# Designing a minibinder for a T9SS type A sorting domain

The target is a T9SS type A sorting domain-containing protein from Bacteroidota.

Target sequence: MFPNPVKTDAQVRFNLIEDANLTLRLYDFNGKEIYNLYSGNAKANHVYEVGFLRNNLMNGVYIIKLTTDRGNSYNKQIIIE

Starting binder: DKIKEVELEIIYEKKNGKKRIEVNVFKVPEKDVKKVEKLFKEIEKIVLKYLKEKNFLEAMSKKDRKKYEKIKKKIKKKAKGGLVMIIEYEN

Predicted structure:
């Protein structure tokens, strides 16, 4: 069985200043993890892109969180309407 | 000596309804903060020319795209940490 290409309607691209192990996750407003979008090594100055299905999500506020093993944690609220 | 975090966020909705959020976070020495903020303003000037375009990187003239990338490279050379993160989704 071949995997079919997955069509996504949302993408997150990231490019780090330094090499790191990181997680990129999507949470709902209550802090429930909805998707684990990326986990692993990422090289500095390389563009990574991951996709997910926005149409599977109810309208509302979500949080995209990127956490690295360099002590960095970044999050951004997004509104899906 | 001290490391400071500087952030530039660019948010717009394309003609096709797709929303784009670009978050630029750089950890730079305090002595470089004003220089990086000035470079962020230059990026904003370029982006504002193309806010209504489907994908501003594709819509940019070659000159403006080279300038955009050169400014980002200057900031990255000053940074000790951070990232650029771009979120795009169909609304």
């Amino acid at each position: 069985m071949f995997p079919n290409p997955v069509k996504t309607d949302a993408q997150v691209r990231f490019n780090l200043i330094e090499d790191a192990n990181l997680t990129l996750r999507l949470y709902d407003f209550n802090g429930k993890e909805i998707y684990n979008l990326y986990s692993g090594n990422a090289k500095a100055n390389h563009v990574y892109e991951v996709g997910f299905l926005r149409n599977n999500l109810m309208n509302g506020v979500y949080i995209i969180k990127l956490t690295t093993d360099r002590g960095n944690s970044y999050n951004k609220q997004i509104i899906i309407e | 000596d001290k490391i400071k975090e500087v952030e530039l966020e660019i948010i717009y909705e394309k003609k096709n309804g797709k929303k784009r959020i670009e978050v630029n976070v750089f950890k730079v020495p305090e002595k470089d903060v004003k220089k990086v903020e000035k470079l962020f303003k230059e990026i904003e000037k370029i982006v504002l020319k193309y806010l209504k375009e489907k994908n501003f990187l594709e819509a940019m003239s070659k000159k403006d795209r080279k300038k955009y990338e050169k400014i980002k490279k200057k900031i990255k050379k000053k940074a000790k940490g951070g990232l650029v993160m771009i979120i795009e989704y169909e609304n």

All structures and binding outcomes here come from prediction, not from experiment.

## The binder's strands

Would F26L+M85I+I86F in the starting binder help or hurt the predicted interaction?

Result: Hurt, badly. In the second strand, L26 only grazes target I17, which F26 rested against. In the third, I85 keeps target L66 but trades V12 for Y74, while F86 retains its contacts with target R13. Poorer hydrophobic fit at 26 or 85 may be responsible.

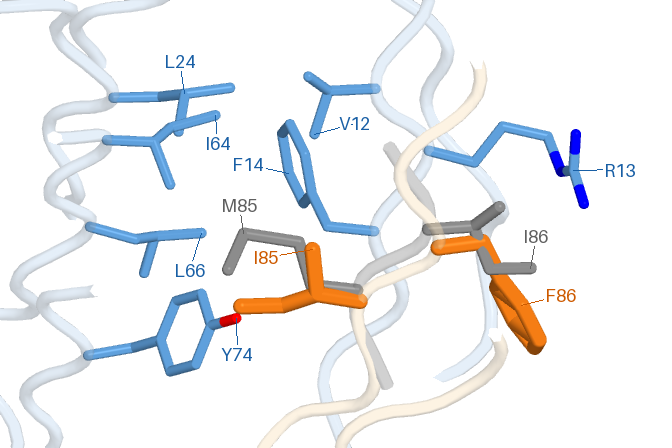
M85I and I86F near target V12, R13, L66 and Y74, with old side chains gray, new ones orange and target residues blue. These views use one predicted model apiece and draw its polar contacts as dashes; a bond that most other predictions lack is treated as absent in the text.

Is predicted binding preserved in the E9Y+I87F+E88Q mutant?

Result: No, it is greatly reduced, and the model cannot place the binder reliably. The replacements remove the charges behind salt bridges from E9 to target K76 and from E88 to target R13. Phenylalanine may also fit poorly where I87 nestles among target V12, I64, K76 and I78.

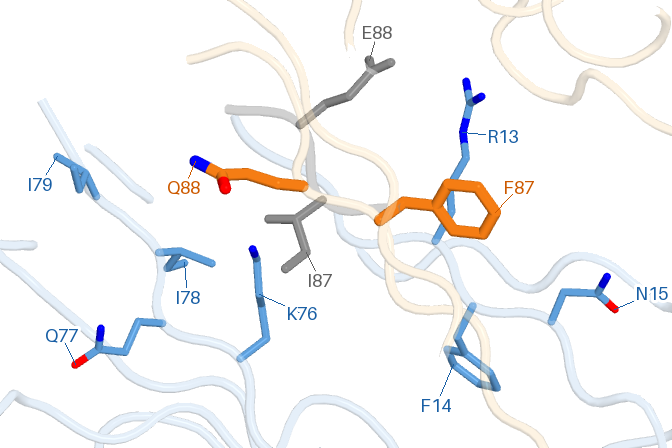
I87F and E88Q near target R13, K76 and I78.

Does E22I+N24F+K27Q reduce the binder's predicted affinity?

Result: No, it raises it. Second-strand positions 22 and 24 have no lasting target contact before or after. K27 hydrogen-bonded to target N72, whereas Q27 lies against target Y74 and hydrogen-bonds to it. Binder G82 also gains a backbone hydrogen bond to that tyrosine, and binder E7 a salt bridge to target K76. A better grip on the tyrosine plausibly helps, though no replacement is tested alone. This mutant becomes the current lead.

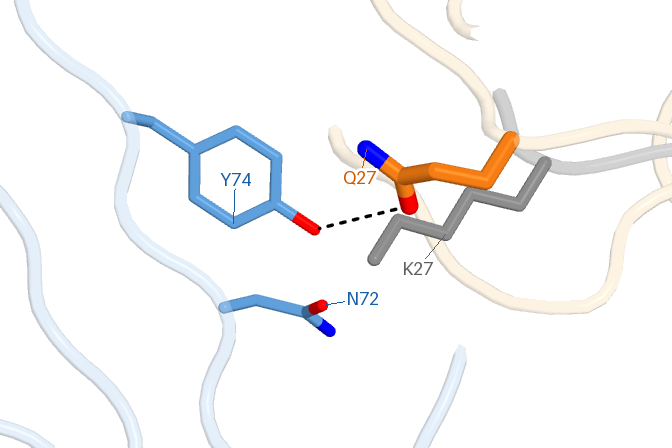
K27Q beside target N72 and Y74.

By your best estimate, does I21W+G81F+E88N strengthen, weaken or preserve the current lead's binding?

Result: Weakens, by this estimate. W21 reaches target K76, and F81 meets target L16, L66, T68 and N72, far more than glycine touched. However, N88 trades the salt bridge to target R13 for a hydrogen bond to Q11. Binder G82 loses its bond to target Y74, and binder Y89 slips off target I78 and I79. The added bulk may disturb the existing fit.

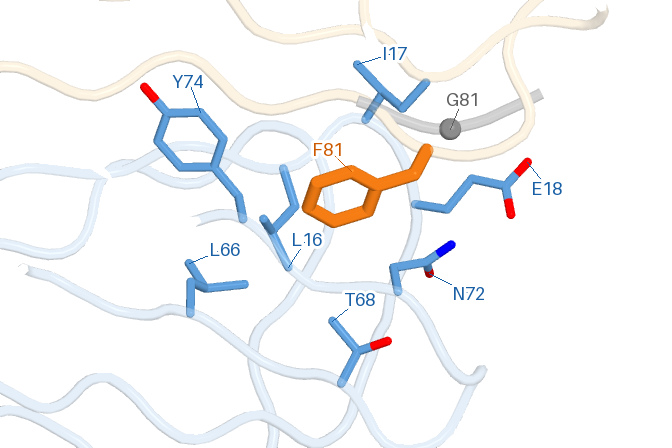
G81F among target L16, L66, T68 and N72.

## The third strand and its surroundings

Would E7M+L83E+M85F help or hurt the predicted interaction?

Result: Hurt, severely, and the binder shifts position. L83 sat against target L16, L66 and Y74, while E83 instead makes polar contacts with target T68, N72 and R70. F85 leaves target V12, and M7 gives up the salt bridge to target K76 to touch Y74. A charge probably suits this hydrophobic patch poorly, even when it finds partners nearby.

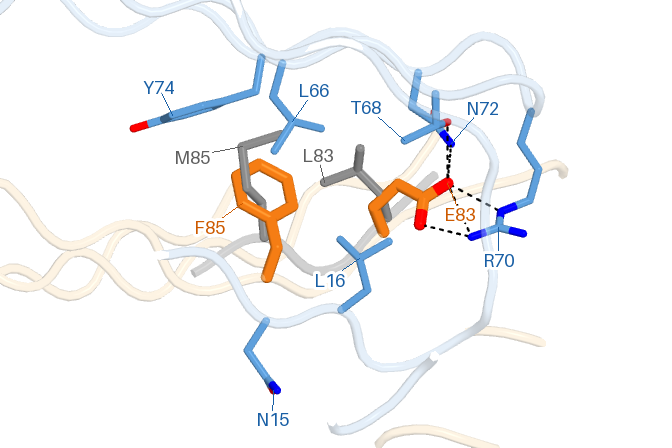
L83E and M85F near target L16, L66, R70 and Y74, with the old binder laid onto the new pose.

Is predicted binding preserved with F26L+G82I+N91Q?

Result: No, it falls sharply. L26 loses hold of target I17. I82 lacks the backbone hydrogen bonds that glycine made to target I17 and Y74, suggesting little room for a branched side chain. At the binder's tip, Q91 still touches target E81 but no longer bonds to its backbone.

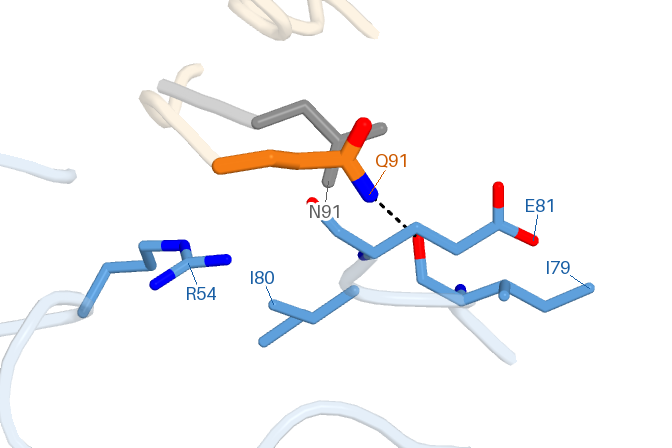
N91Q near target I79, I80 and E81.

Does V84H+M85Q+N91V reduce predicted affinity?

Result: Yes, substantially. H84 loses the backbone pairing with target N15, and binder G82 loses its pairing with target I17. Polar Q85 abandons target V12 and L66 for Y74, and V91 lets go of target E81. This stretch of the shared sheet appears to come undone.

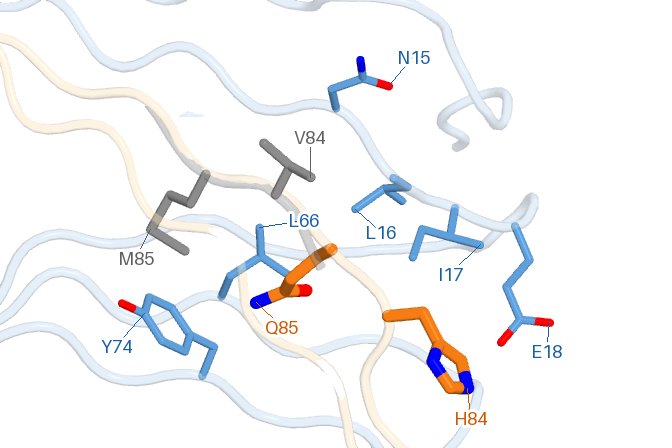
M85Q and V84H near target N15, I17, L66 and Y74, with the old binder laid onto the new pose.

Would you estimate that K80R+I86Y+I87Y strengthens, weakens or preserves binding?

Result: Weakens it greatly, by this estimate. Position 80 still just brushes target E18, and both tyrosines keep the isoleucines' partners. Farther along, binder Y89 loses target I78 and I80, and binder N91 loses its hydrogen bond to target E81. The larger rings may push the strand's end out of place.

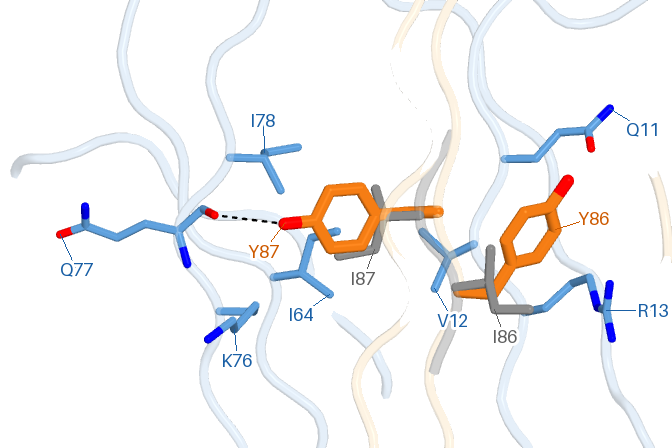
I87Y and I86Y near target V12, R13, I64 and I78.

Would K19L+K76I+I87D help or hurt the predicted interaction?

Result: Hurt, heavily, leaving no dependable model of the complex. Binder K19 had no regular target contact, while binder K76, in the second helix, touched target I17 and hydrogen-bonded to N45. Isoleucine cannot make that side-chain bond, and placing aspartate at 87 among target V12, I64 and I78 is probably costly.

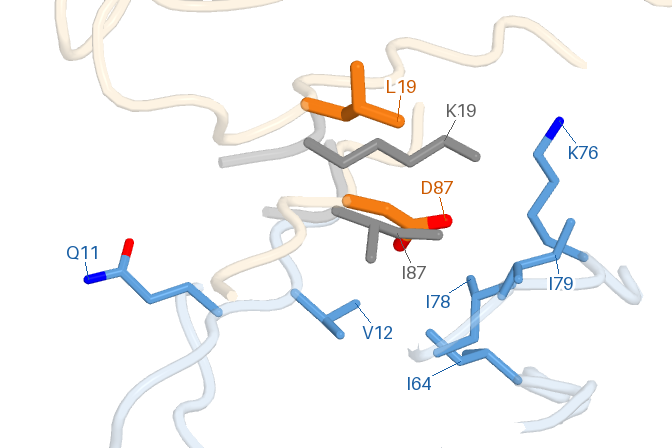
I87D and K19L, with target V12, I64, K76 and I78.

Does predicted binding survive E7L+K19Y+M85Q?

Result: No, it is much reduced, and the binder's placement is uncertain. Position 19 had no stable partner to lose, but L7 cannot form the salt bridge to target K76. Glutamine again replaces the methionine that covered target V12 and L66, a likely liability.

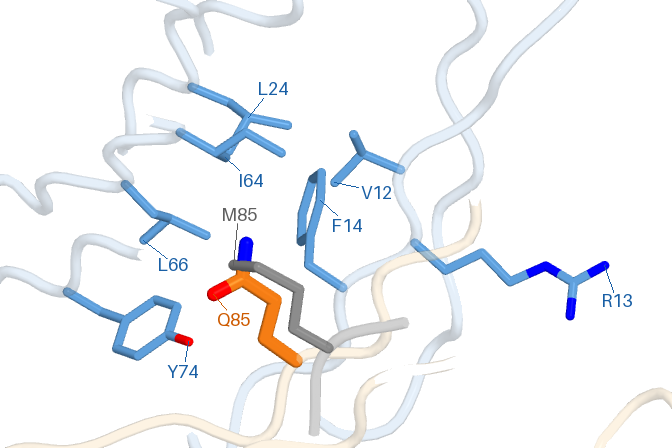
M85Q near target V12, L66 and Y74.

## Around target N15

Does K67E+K72M+V84S reduce predicted affinity?

Result: No, it raises it. Neither E67 nor M72, both in the second helix, holds a persistent target contact, and the lysines they replace made little or none. S84 pairs with the backbone of target N15 just as valine did. The contacts do not explain the gain. This mutant becomes the current lead.

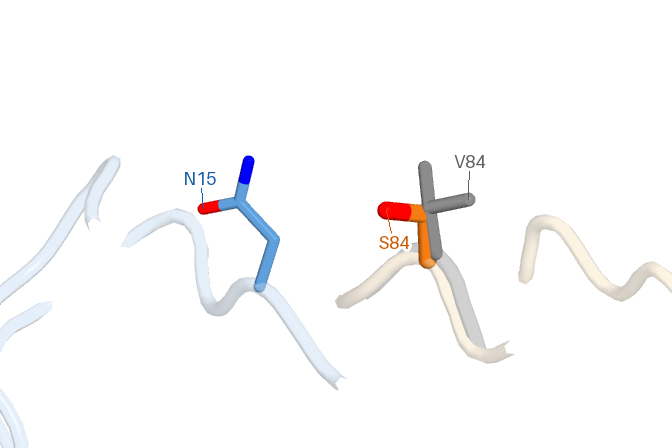
V84S beside target N15.

What is your estimate for E5N+E7F+S84K: stronger, weaker or preserved binding?

Result: Weaker, by this estimate. Position 5 remains peripheral, and K84 adds contact with target N15. F7 exchanges the salt bridge to target K76 for contact with Y74, while binder Q27 loses its hydrogen bond to that tyrosine. The polar losses may outweigh the new packing.

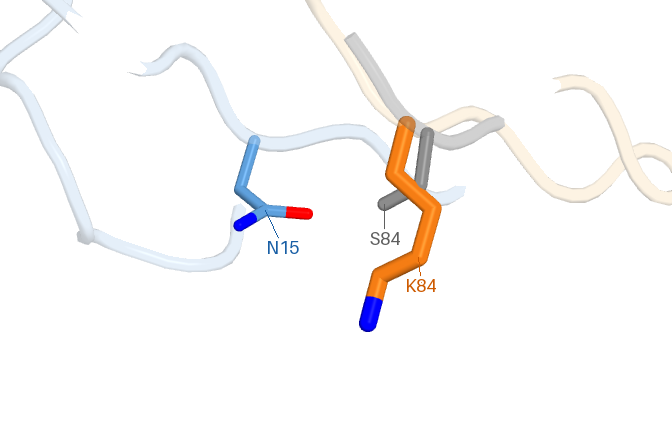
S84K beside target N15.

Would F26L+K80R+S84Y help or hurt the predicted interaction?

Result: Hurt, considerably. L26 does stay against target I17 here, R80 remains marginal, and Y84 adds contact with target N15. Binder M85 loses target L66, but these modest changes hardly account for so large a drop.

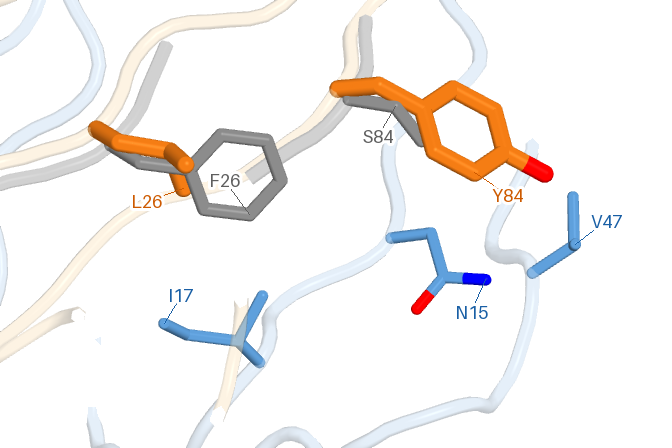
S84Y and F26L near target N15, I17 and V47.

## Target D9 to R13 and nearby residues

Is predicted binding preserved with F26E+I86F+E88R?

Result: No, it drops steeply. E26 loses target I17. F86 and R88 keep their backbone pairing, but R88 brings a positive charge near target R13, which may be unfavorable. Binder E9 also loses its salt bridge to target K76, and binder Q27 its hydrogen bond to target Y74.

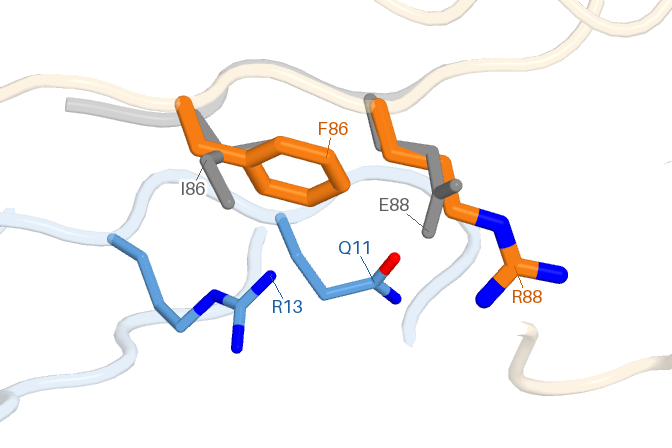
I86F and E88R beside target Q11 and R13.

Does I21H+E88W+E90K reduce predicted affinity?

Result: Yes, drastically, and no trustworthy binding position emerges. I21 only skimmed the target, while E88 and E90 bonded through their backbones to target Q11 and R54. Those contacts do not single out a cause, though removing acids near target R13 and R54 could matter.

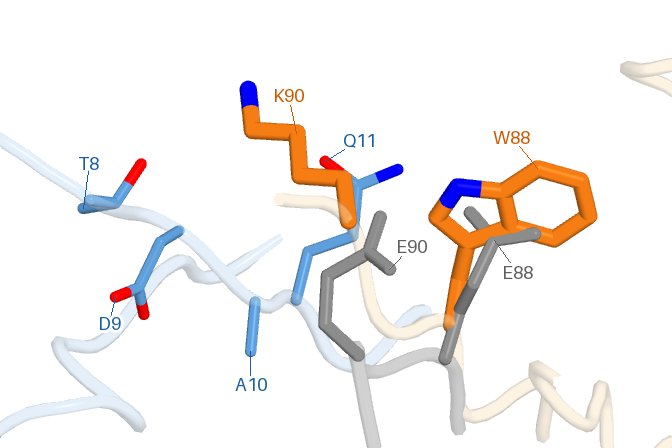
E88W and E90K near target D9, A10 and Q11.

Would you expect E9N+E90L+N91Q to strengthen, weaken or preserve binding?

Result: Weaken, by this estimate. L90 adds backbone pairing with target D9, and Q91 keeps the bond to target E81. However, N9 turns the salt bridge with target K76 into a plain hydrogen bond, and binder Q27 loses its bond to target Y74. These losses may explain the decline.

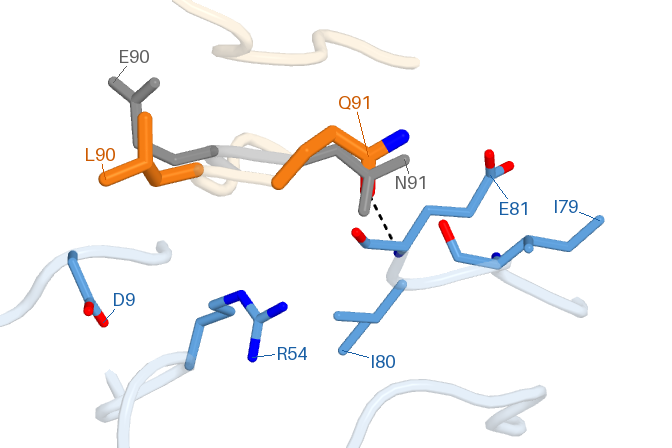
N91Q and E90L near target D9, R54 and E81.

## What this target wants

The best design combines E22I+N24F+K27Q with K67E+K72M+V84S. It is predicted to bind far better than the starting binder, and its interface is modelled with confidence.

Final binder: DKIKEVELEIIYEKKNGKKRIIVFVFQVPEKDVKKVEKLFKEIEKIVLKYLKEKNFLEAMSKKDRKEYEKIMKKIKKKAKGGLSMIIEYEN

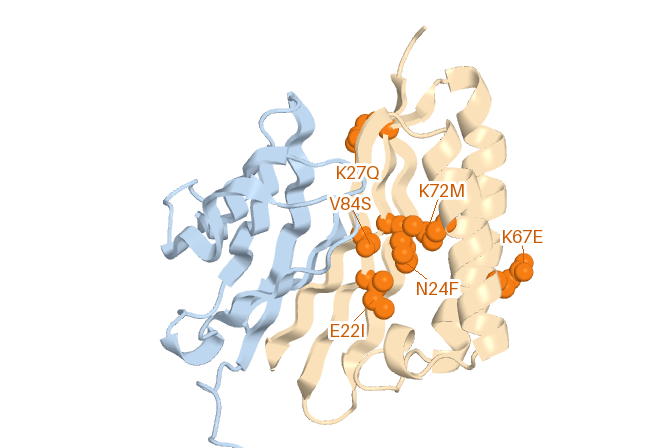
The final complex, with the target pale blue, the binder pale orange and side chains that differ from the start as orange spheres.

The predictions favor a binder strand whose backbone at 82, 84, 86 and 88 pairs with target I17, N15, R13 and Q11, with glycine at 82 and a small residue at 84. Between these, hydrophobic L83, M85, I87 and Y89 cover a surface that includes target L16, L66, V12, I64 and I78.

Around that core, the predictions favor binder F26 against target I17, binder V25 and Q27 against target Y74, and acids at binder 7 and 9 facing target K76.

Because replacements came in groups, individual blame remains an inference. The pattern argues against charged or polar residues at 83, 85 and 87, aromatic rings at 85 to 87, and replacing F26 or E88. Extra contacts are best avoided when they cost the strand pairing, the salt bridges or the hydrogen bonds to target Y74.